A lysine stands out in one loop of NatE, between a pair of tyrosines and an arginine, offering a binder both a positive charge and a long hydrocarbon stem. The target is this N-terminal methionine N(alpha)-acetyltransferase, and the binder is a nanobody. Every structure and binding verdict here comes from computation, with nothing measured.

Target sequence: MIELGDITPHNVKQLKKLNSVIFPVSYNEKFYKDVLTSGDYAKFAFYNDIIVGGVCCRVDSSDNRRRLYIMTLGCLAAYRCLGIGTVMLKHVLKLAETDGHIDSVYLHVQINNDTAMAFYKNFGFEVIETKSSYYKRIEPSDAYVLEKKLK

Starting nanobody: QVQLVETGGGLVQAGGSLRLSCAASGRTSGIYAMAWFRQAPGTEREFVALIDDDGDTDYADSVKGRFVISRDNDKNMAYLQMNSLKSEDTAIYYCGAIDGEGTVRAEFDWYYDYWGQGTQVTVSS

Modelled complex:
């Protein structure tokens, strides 16, 4: 009953609404324009035909390496613990592995987010850095950088 | 409601220096971070340096030790001192600013709410 679907110009407003409920940070117009050119790296998650979550990521080609950055991955609080996050993360990891030229997958997580930390560690992500004062106007302000090497 | 204007770009020989300035105007009281990004023809806009309202800085690996970002919060200005310039530093340099509650200090362009129109920097060999 969990399915992934495309994000299009006709439904991207639903992504904006979803993200404003799920995440404590705001995303600007450029973020949503970039999502529309992300292909399979940006998807809605459906539970019984209801949009309940989404994943958005991008390839980071800086410094002569290619890494996949997870910009957002989440679902509505009422739909947590139904495997929706797992479907989204497995999709992203499979795309990165199938690409063959992605060195790792990485993201930032607020240091008090024990649920997210346990989730990503179960998929082989490790803390590689702590970014001081990464978040402004929310506490704690620090973030872990999590990375899963694909080699 | 915030406008950013970059100045200080130009032509310089390799090994030389330039100082870029970014003036912010409008409703600037909520700006928590300012940054420089650059874009060469045919490439994506890439991160150069950021400075937040506490004075904490971060730099791209390619410019560490050569570039220094600073800001004057009273004047709503950000500056990029570029030293030991190389031909690969040739690009349009853009000033960006992060505003709003729950924002992040980030190296990624999608976190920035406001952008200037850019200033060209050309480094000749």
């Amino acid at each position: 009953m969990i399915e992934l679907g495309d994000i299009t110009p006709h439904n991207v407003k639903q992504l904006k609404k979803l993200n404003s409920v799920i995440f404590p940070v705001s995303y600007n117009e450029k973020f949503y324009k970039d999502v529309l050119t992300s292909g399979d790296y940006a998807k809605f998650a459906f539970y019984n035909d209801i949009i309940v979550g989404g994943v958005c990521c991008r390839v980071d080609s800086s410094d002569n390496r290619r890494r996949l950055y997870i910009m957002t991955l989440g679902c509505l609080a009422a739909y947590r613990c139904l495997g929706i996050g797992t479907v989204m993360l497995k999709h992203v990891l499979k795309l990165a592995e199938t690409d063959g030229h992605i060195d790792s997958v990485y993201l930032h997580v607020q240091i008090n987010n024990d649920t997210a930390m346990a989730f990503y560690k179960n998929f082989g992500f490790e803390v590689i850095e702590t970014k001081s004062s990464y978040y402004k106007r929310i506490e704690p302000s620090d973030a872990y950088v999590l990375e899963k090497k694909l080699k | 409601q915030v406008q950013l204007v970059e100045t200080g770009g130009g032509l310089v020989q390799a090994g030389g220096s330039l100082r870029l300035s970014c003036a912010a105007s409008g409703r600037t009281s909520g700006i928590y971070a300012m940054a420089w990004f650059r874009q060469a023809p045919g490439t994506e806009r890439e991160f150069v340096a950021l400075i937040d309202d506490d004075g904490d800085t971060d730099y791209a690996d390619s410019v560490k030790g050569r570039f220094v970002i600073s800001r004057d919060n009273d004047k709503n200005m950000a500056y990029l001192q570029m030293n030991s310039l190389k031909s690969e530093d040739t690009a349009i340099y853009y000033c960006g600013a992060i505003d709003g509650e729950g924002t992040v200090r980030a190296e990624f362009d999608w976190y920035y709410d406001y952008w200037g129109q850019g200033t060209q920097v050309t480094v000749s060999s």

Numbering runs sequentially along each chain rather than by an antibody scheme. Substitutions are always in the binder, and each round alters the current lead, the best design so far.

Problem. In CDR2, binder Asp52 forms a salt bridge with that lysine, target Lys136. Does D52L favour predicted binding or disfavour it?

Solution. It favours it, and D52L enters the current lead. The leucine makes no consistent target contact, so the gain has no direct explanation. Binder Asp53 and Asp54 also pair with target Lys136 at the start, which may make Asp52 dispensable in a crowded acidic patch.

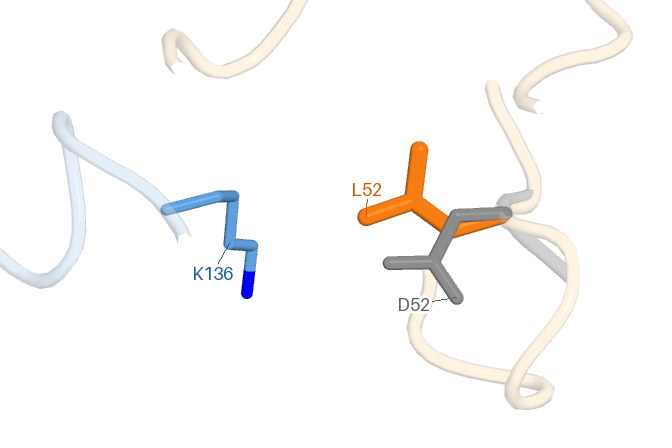
D52L near target Lys136, with the old binder overlaid on the new pose, the old side chain gray, the new one orange and target residues blue. Each close-up shows one of several predicted models, with close polar atoms joined by dashes; a bond that most other predictions lack is treated as absent in the text.

Problem. Binder Glu101, in CDR3, grazes target Ser26 and Arg137. Statement: E101Q would impair recognition of the target. True?

Solution. True, the prediction worsens, and Glu101 stays. The glutamine rests against target Arg137, and binder Val104 gains contact with target Val25. These added contacts do not account for the decline.

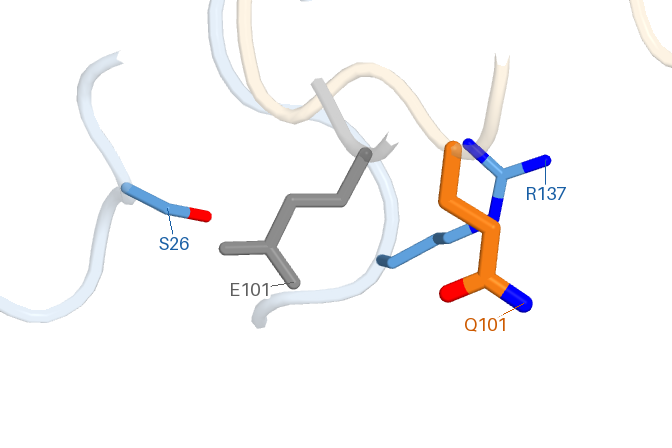
E101Q with target Ser26 and Arg137.

Problem. Binder Trp110, in CDR3, lies against Arg58 and Tyr69 on the target's strands. Describe the predicted binding consequence of W110Y.

Solution. Decline. It is a large one, with no reliable pose for the variant, so Trp110 is kept. The broad indole probably covers the arginine and the aromatic ring in a way that the smaller tyrosine cannot.

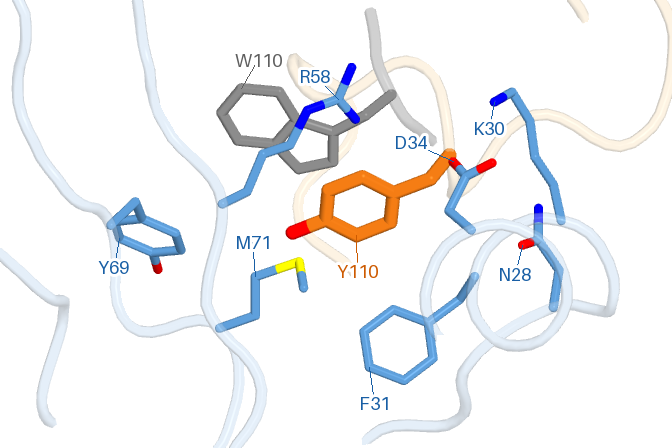
W110Y among target Asn28, Lys30, Phe31, Asp34, Arg58, Tyr69 and Met71.

Problem. Binder Glu107, in CDR3, forms a salt bridge with target Lys131. Determine whether E107N retains, exceeds or falls short of the current lead's predicted binding.

Solution. It falls short and is dropped. The asparagine only brushes target Tyr134. Shorter and uncharged, it cannot replace the salt bridge, which is the likely cost.

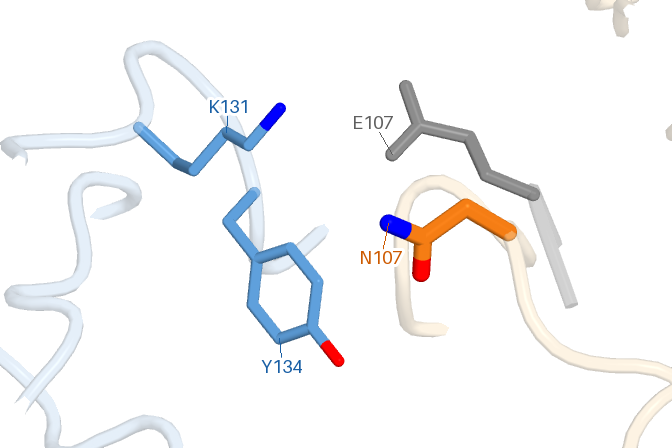
E107N with target Lys131 and Tyr134.

Problem. Binder Tyr112, in CDR3, makes only slight contact with Lys30 in a target helix. State whether Y112F is favourable or unfavourable for predicted binding.

Solution. Strongly unfavourable, so the tyrosine remains. Removing just its hydroxyl leaves the complex without a dependable pose. So little target contact cannot explain this; the tyrosine may instead help hold CDR3 in shape.

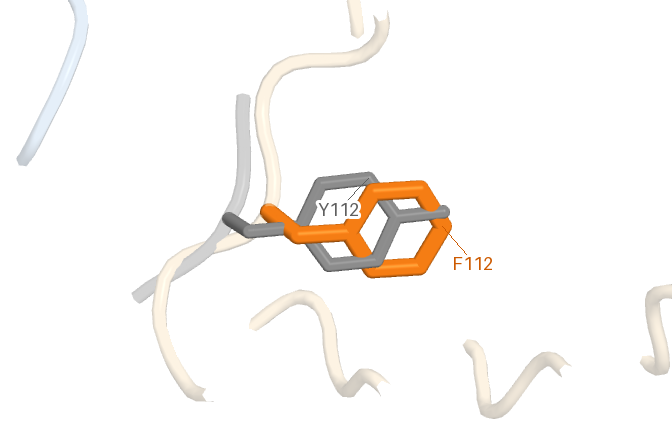
Y112F, with no target residue near enough to draw.

Problem. Binder Glu101 still lies at the edge of target Ser26 and Arg137. True or false: relative to the current lead, E101G would favour binding.

Solution. False; predicted binding is about the same, and the current lead stands. The glycine skims target Ser26, Tyr27 and Asn28, while binder Val104 again picks up target Val25. Since the whole side chain can go, lost charge alone is unlikely to explain the result with glutamine.

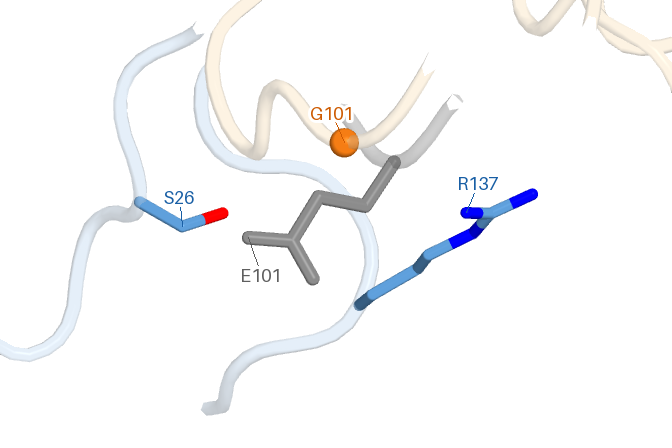
E101G with target Ser26 and Arg137.

Problem. Binder Gly102, in CDR3, is in faint contact with target Lys136 and Arg137. Does G102I favour predicted binding or disfavour it?

Solution. It favours it greatly, and the current lead becomes D52L/G102I. The isoleucine settles against target Tyr27 and Asn28, plausibly supplying nonpolar surface that glycine lacks.

The surroundings shift too. Binder Asp54 gains a salt bridge with target Arg137, and binder Asp58 one with target Lys136. Target Asn28 now makes a backbone hydrogen bond with binder Asp99 in place of its bonds with binder Tyr111 and Asp113, and binder Trp110 loses its packing on target Tyr69. The benefit may therefore extend beyond the new side chain.

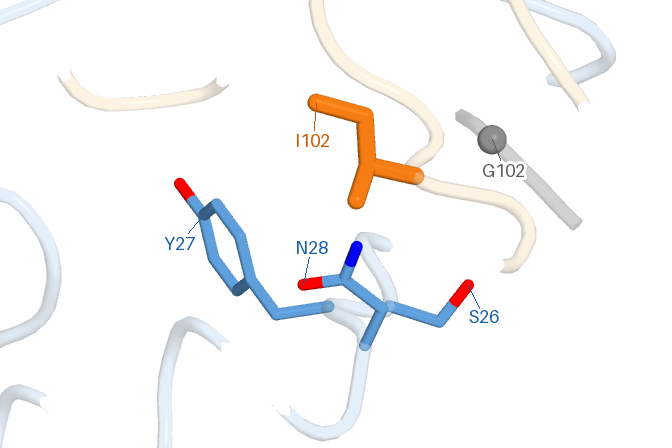
G102I with target Ser26, Tyr27 and Asn28.

Problem. Binder Tyr32, in CDR1, now rests against target Arg137. Statement: Y32G would impair recognition of the target. True?

Solution. True, predicted recognition suffers badly, and Tyr32 is retained. Glycine has no lasting target contact. Binder Asp53 loses its salt bridge with target Arg137, and binder Ile102 leaves target Tyr27, although binder Thr103 and Trp110 gain packing. The ring probably steadies the arginine for its acidic partners.

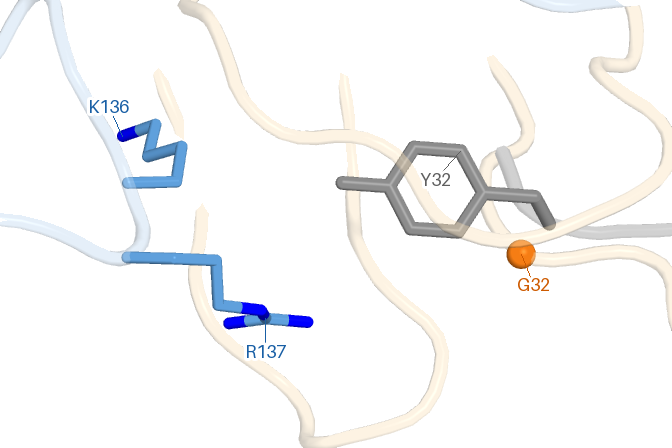
Y32G with target Lys136 and Arg137.

Problem. Binder Gly100, in CDR3, lightly touches target Asn28. Describe the predicted binding consequence of G100F.

Solution. Decline. Gly100 stays. The phenylalanine does press against target Tyr27 and Asn28, but binder Val104 loses target Tyr27, and binder Asp113 loses target Lys30. Hydrogen bonding to target Asn28 reverts from binder Asp99 to Tyr111 and Asp113. The ring seems to displace useful contacts on a patch that binder Ile102 already serves.

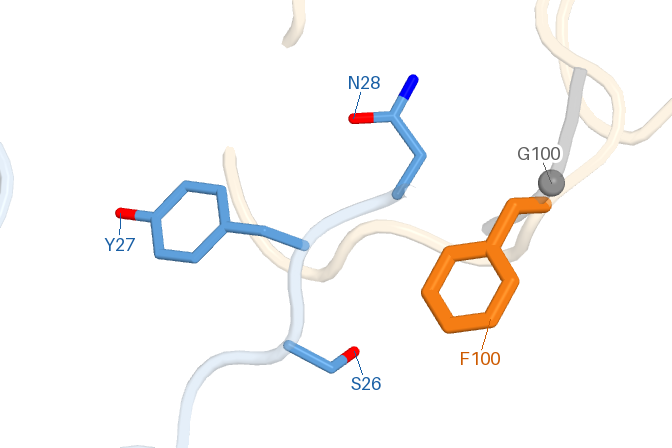
G100F with target Ser26, Tyr27 and Asn28.

Problem. In the current lead, binder Leu52 has come to lie against target Lys136. Determine whether L52V retains, exceeds or falls short of that design's predicted binding.

Solution. It roughly retains it, and the leucine is carried on. Valine makes no consistent target contact and binder Arg105 stops packing on target Lys136, while binder Glu101 gains target Arg137. Direct contact from position 52 appears to matter little.

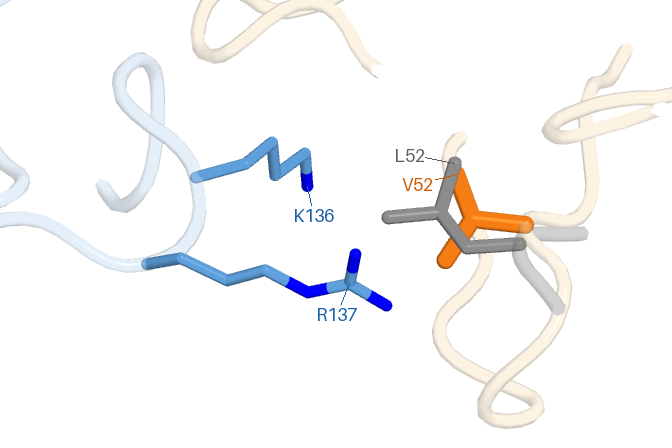
L52V with target Lys136 and Arg137.

Problem. Binder Tyr112 still just reaches target Lys30. State whether Y112I is favourable or unfavourable for predicted binding.

Solution. Very unfavourable, and it is discarded. Isoleucine grazes the same lysine, but binder Ile102 loses target Tyr27, and target Asn28 again trades binder Asp99 for Tyr111 and Asp113. Such distant changes suggest an effect on the shape of CDR3.

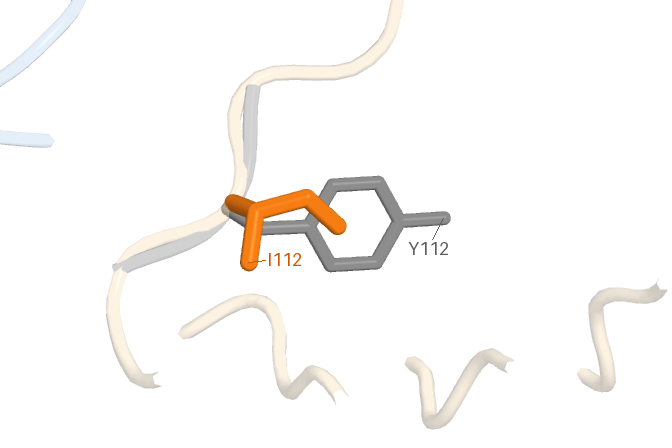
Y112I with the old binder overlaid on the new pose and no target residue in drawing range.

Problem. Binder Thr103, in CDR3, makes backbone-to-backbone hydrogen bonds with target Ser26 and Lys136. It also bonds through its side chain to the backbone of that serine and rests on target Ile138. True or false: relative to the current lead, T103E would favour binding.

Solution. False; it is predicted to disfavour binding, so Thr103 stays. Glutamate keeps those bonds, adds another to target Ser26 and lies against target Val25, Ser26 and Arg137. Binder Phe108 and Trp110 also gain packing. However, binder Leu52 loses target Lys136, binder Asp53 its bridge to target Arg137, and binder Ile102 target Asn28. A longer side chain may fit poorly between the two target loops.

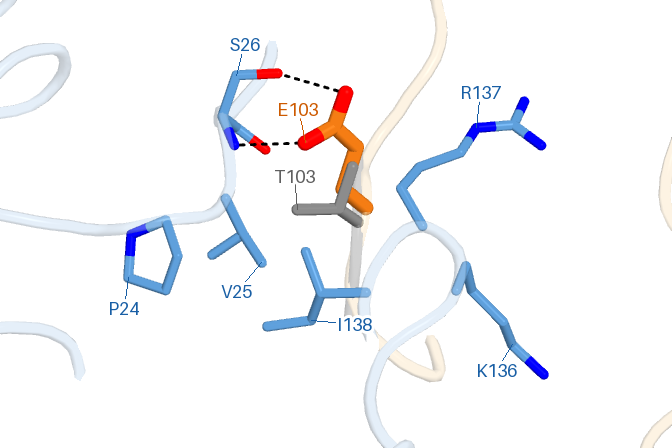
T103E amid target Pro24, Val25, Ser26, Lys136, Arg137 and Ile138.

Problem. Binder Thr103 links target Ser26 and Lys136 through its backbone and touches target Ile138. Does T103Y favour predicted binding or disfavour it?

Solution. It disfavours it and is not adopted. Tyrosine preserves the backbone pairing and contacts target Val25, Ser26, Arg137 and Ile138, but lacks the side-chain bond to the serine's backbone. Glutamate keeps that bond and also does worse, so excess size is the likelier shared cause.

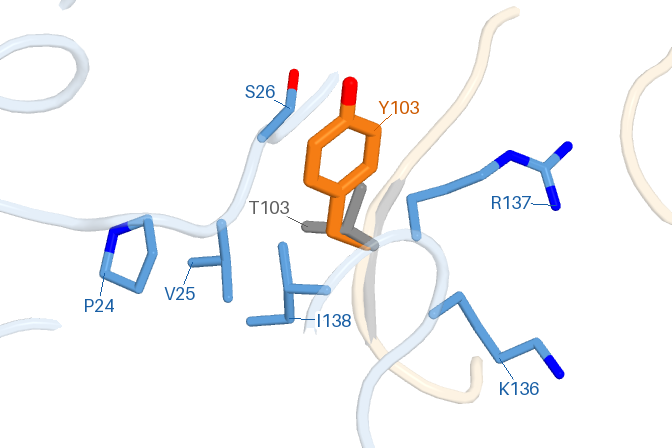
T103Y amid target Pro24, Val25, Ser26, Lys136, Arg137 and Ile138.

Problem. Binder Tyr112 has only its marginal contact with target Lys30. Statement: Y112W would impair recognition of the target. True?

Solution. True, and severely in the prediction, so the current lead is unchanged. Tryptophan also skims the lysine. Binder Tyr32, Thr103 and Trp110 gain contacts, but binder Ile102 comes away from target Tyr27 and Asn28, and binder Asp99 loses its bond to that asparagine. The larger ring may distort the loop.

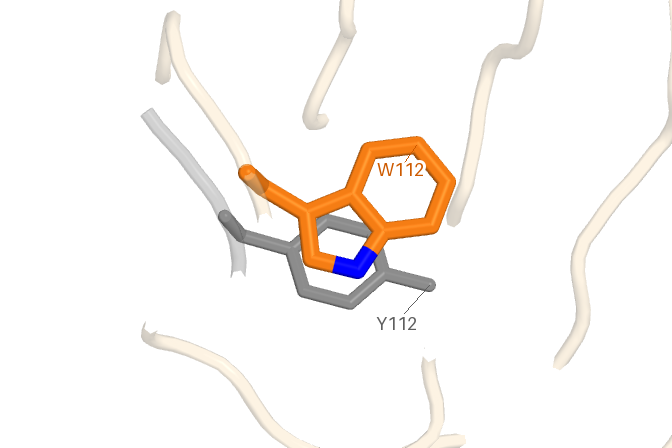
Y112W, with no target residue close enough to show.

Problem. Y112N puts a small polar side chain where binder Tyr112 grazes target Lys30. Describe its predicted binding consequence.

Solution. Decline. The drop is steep, no trustworthy pose emerges, and the substitution is dropped. Hydrogen-bonding ability without the ring seems insufficient here.

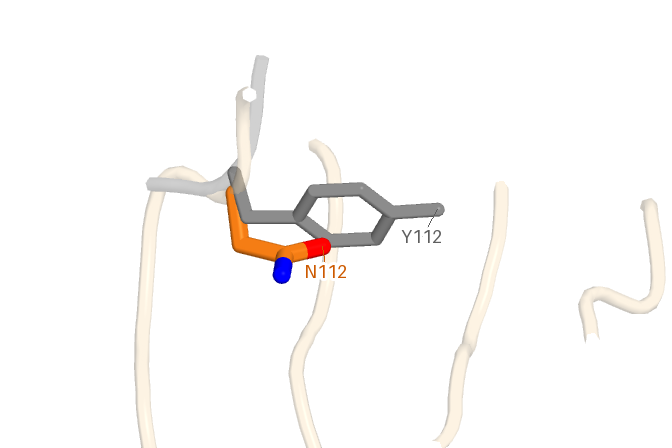
Y112N overlaid on the earlier design's pose, with no target residue near enough to draw.

Problem. Y112L places leucine at the same binder position, on the fringe of target Lys30. Determine whether it retains, exceeds or falls short of the current lead's predicted binding.

Solution. It falls far short, again without a reliable pose, and Tyr112 remains. Aromatic, aliphatic and polar replacements all fare badly, suggesting that CDR3 needs tyrosine's particular combination of ring and hydroxyl.

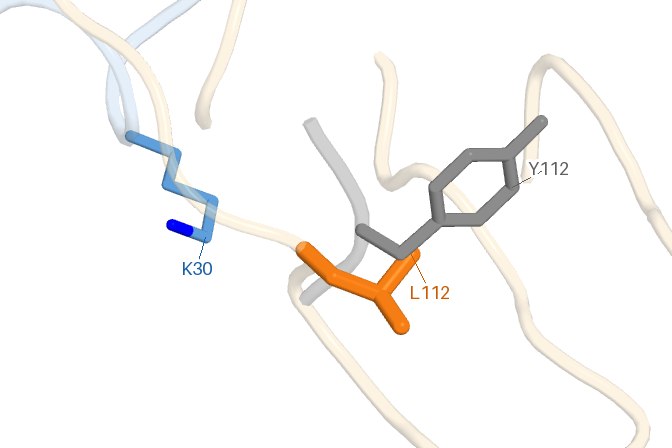
Y112L overlaid on the earlier design's pose, with target Lys30.

Problem. Binder Tyr111, in CDR3, lightly touches target Tyr27, Lys30, Tyr69, Met71 and Tyr134. State whether Y111E is favourable or unfavourable for predicted binding.

Solution. Highly unfavourable, so Tyr111 is kept. Glutamate only brushes target Asn28 and Lys30. Binder Phe108 and Trp110 gain packing, but binder Asp99, Thr103 and Val104 lose their links to target Asn28, Ser26 and Tyr27, respectively. A charged group probably suits this largely aromatic hollow poorly.

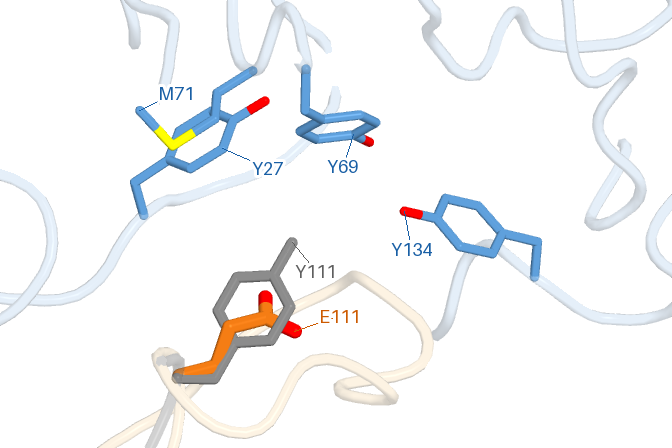
Y111E with target Tyr27, Tyr69, Met71 and Tyr134.

Problem. Binder Phe108, in CDR3, makes glancing contact with Asp60 and Tyr106 on the target's strands. True or false: relative to the current lead, F108H would favour binding.

Solution. True, predicted binding improves, and F108H is carried forward. Histidine forms hydrogen bonds with both target Asp60 and Tyr106. Its ring nitrogens likely satisfy polar groups that phenylalanine can only sit beside.

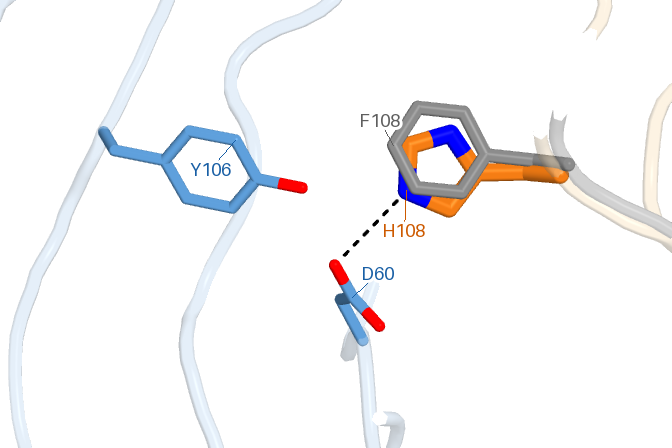
F108H with target Asp60 and Tyr106.

The best design overall is D52L/G102I/F108H. It has a confidently modelled interface and is predicted to bind far better than the starting nanobody.

Final sequence: QVQLVETGGGLVQAGGSLRLSCAASGRTSGIYAMAWFRQAPGTEREFVALILDDGDTDYADSVKGRFVISRDNDKNMAYLQMNSLKSEDTAIYYCGAIDGEITVRAEHDWYYDYWGQGTQVTVSS

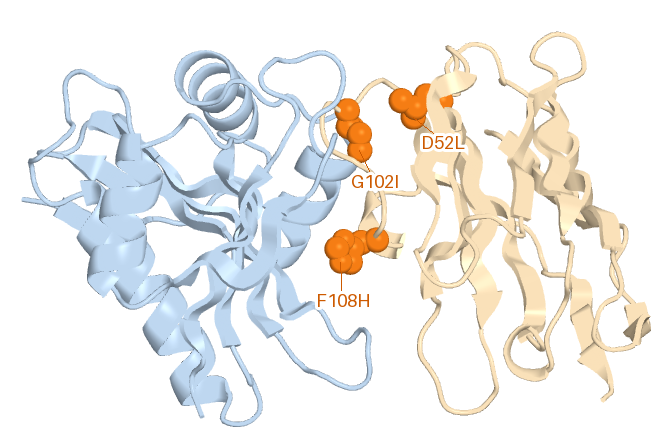
The whole final complex, with the target pale blue, the binder pale orange and the side chains that differ from the start as orange spheres.

Against NatE, the predictions favour a CDR3 that spans two target loops. They prefer nonpolar isoleucine at binder position 102, against target Tyr27 and Asn28, and compact threonine at 103, pairing with the backbones of target Ser26 and Lys136. On the target's strands they favour an acid at binder position 107 for Lys131, histidine at 108 for Asp60 and Tyr106, and tryptophan at 110 over Arg58 and Tyr69. Binder Tyr111 suits target Tyr27 and Met71, and binder Tyr32 suits target Arg137. Acids in CDR2 meet target Lys136 and Arg137, though position 52 does better with leucine or valine.

The predictions disfavour bulk at binder positions 100 and 103, glutamine at 101, and giving up the aromatic side chains at 32, 110 and 111. They also disfavour every tested replacement of binder Tyr112, which hardly meets the target but may support the loop that does.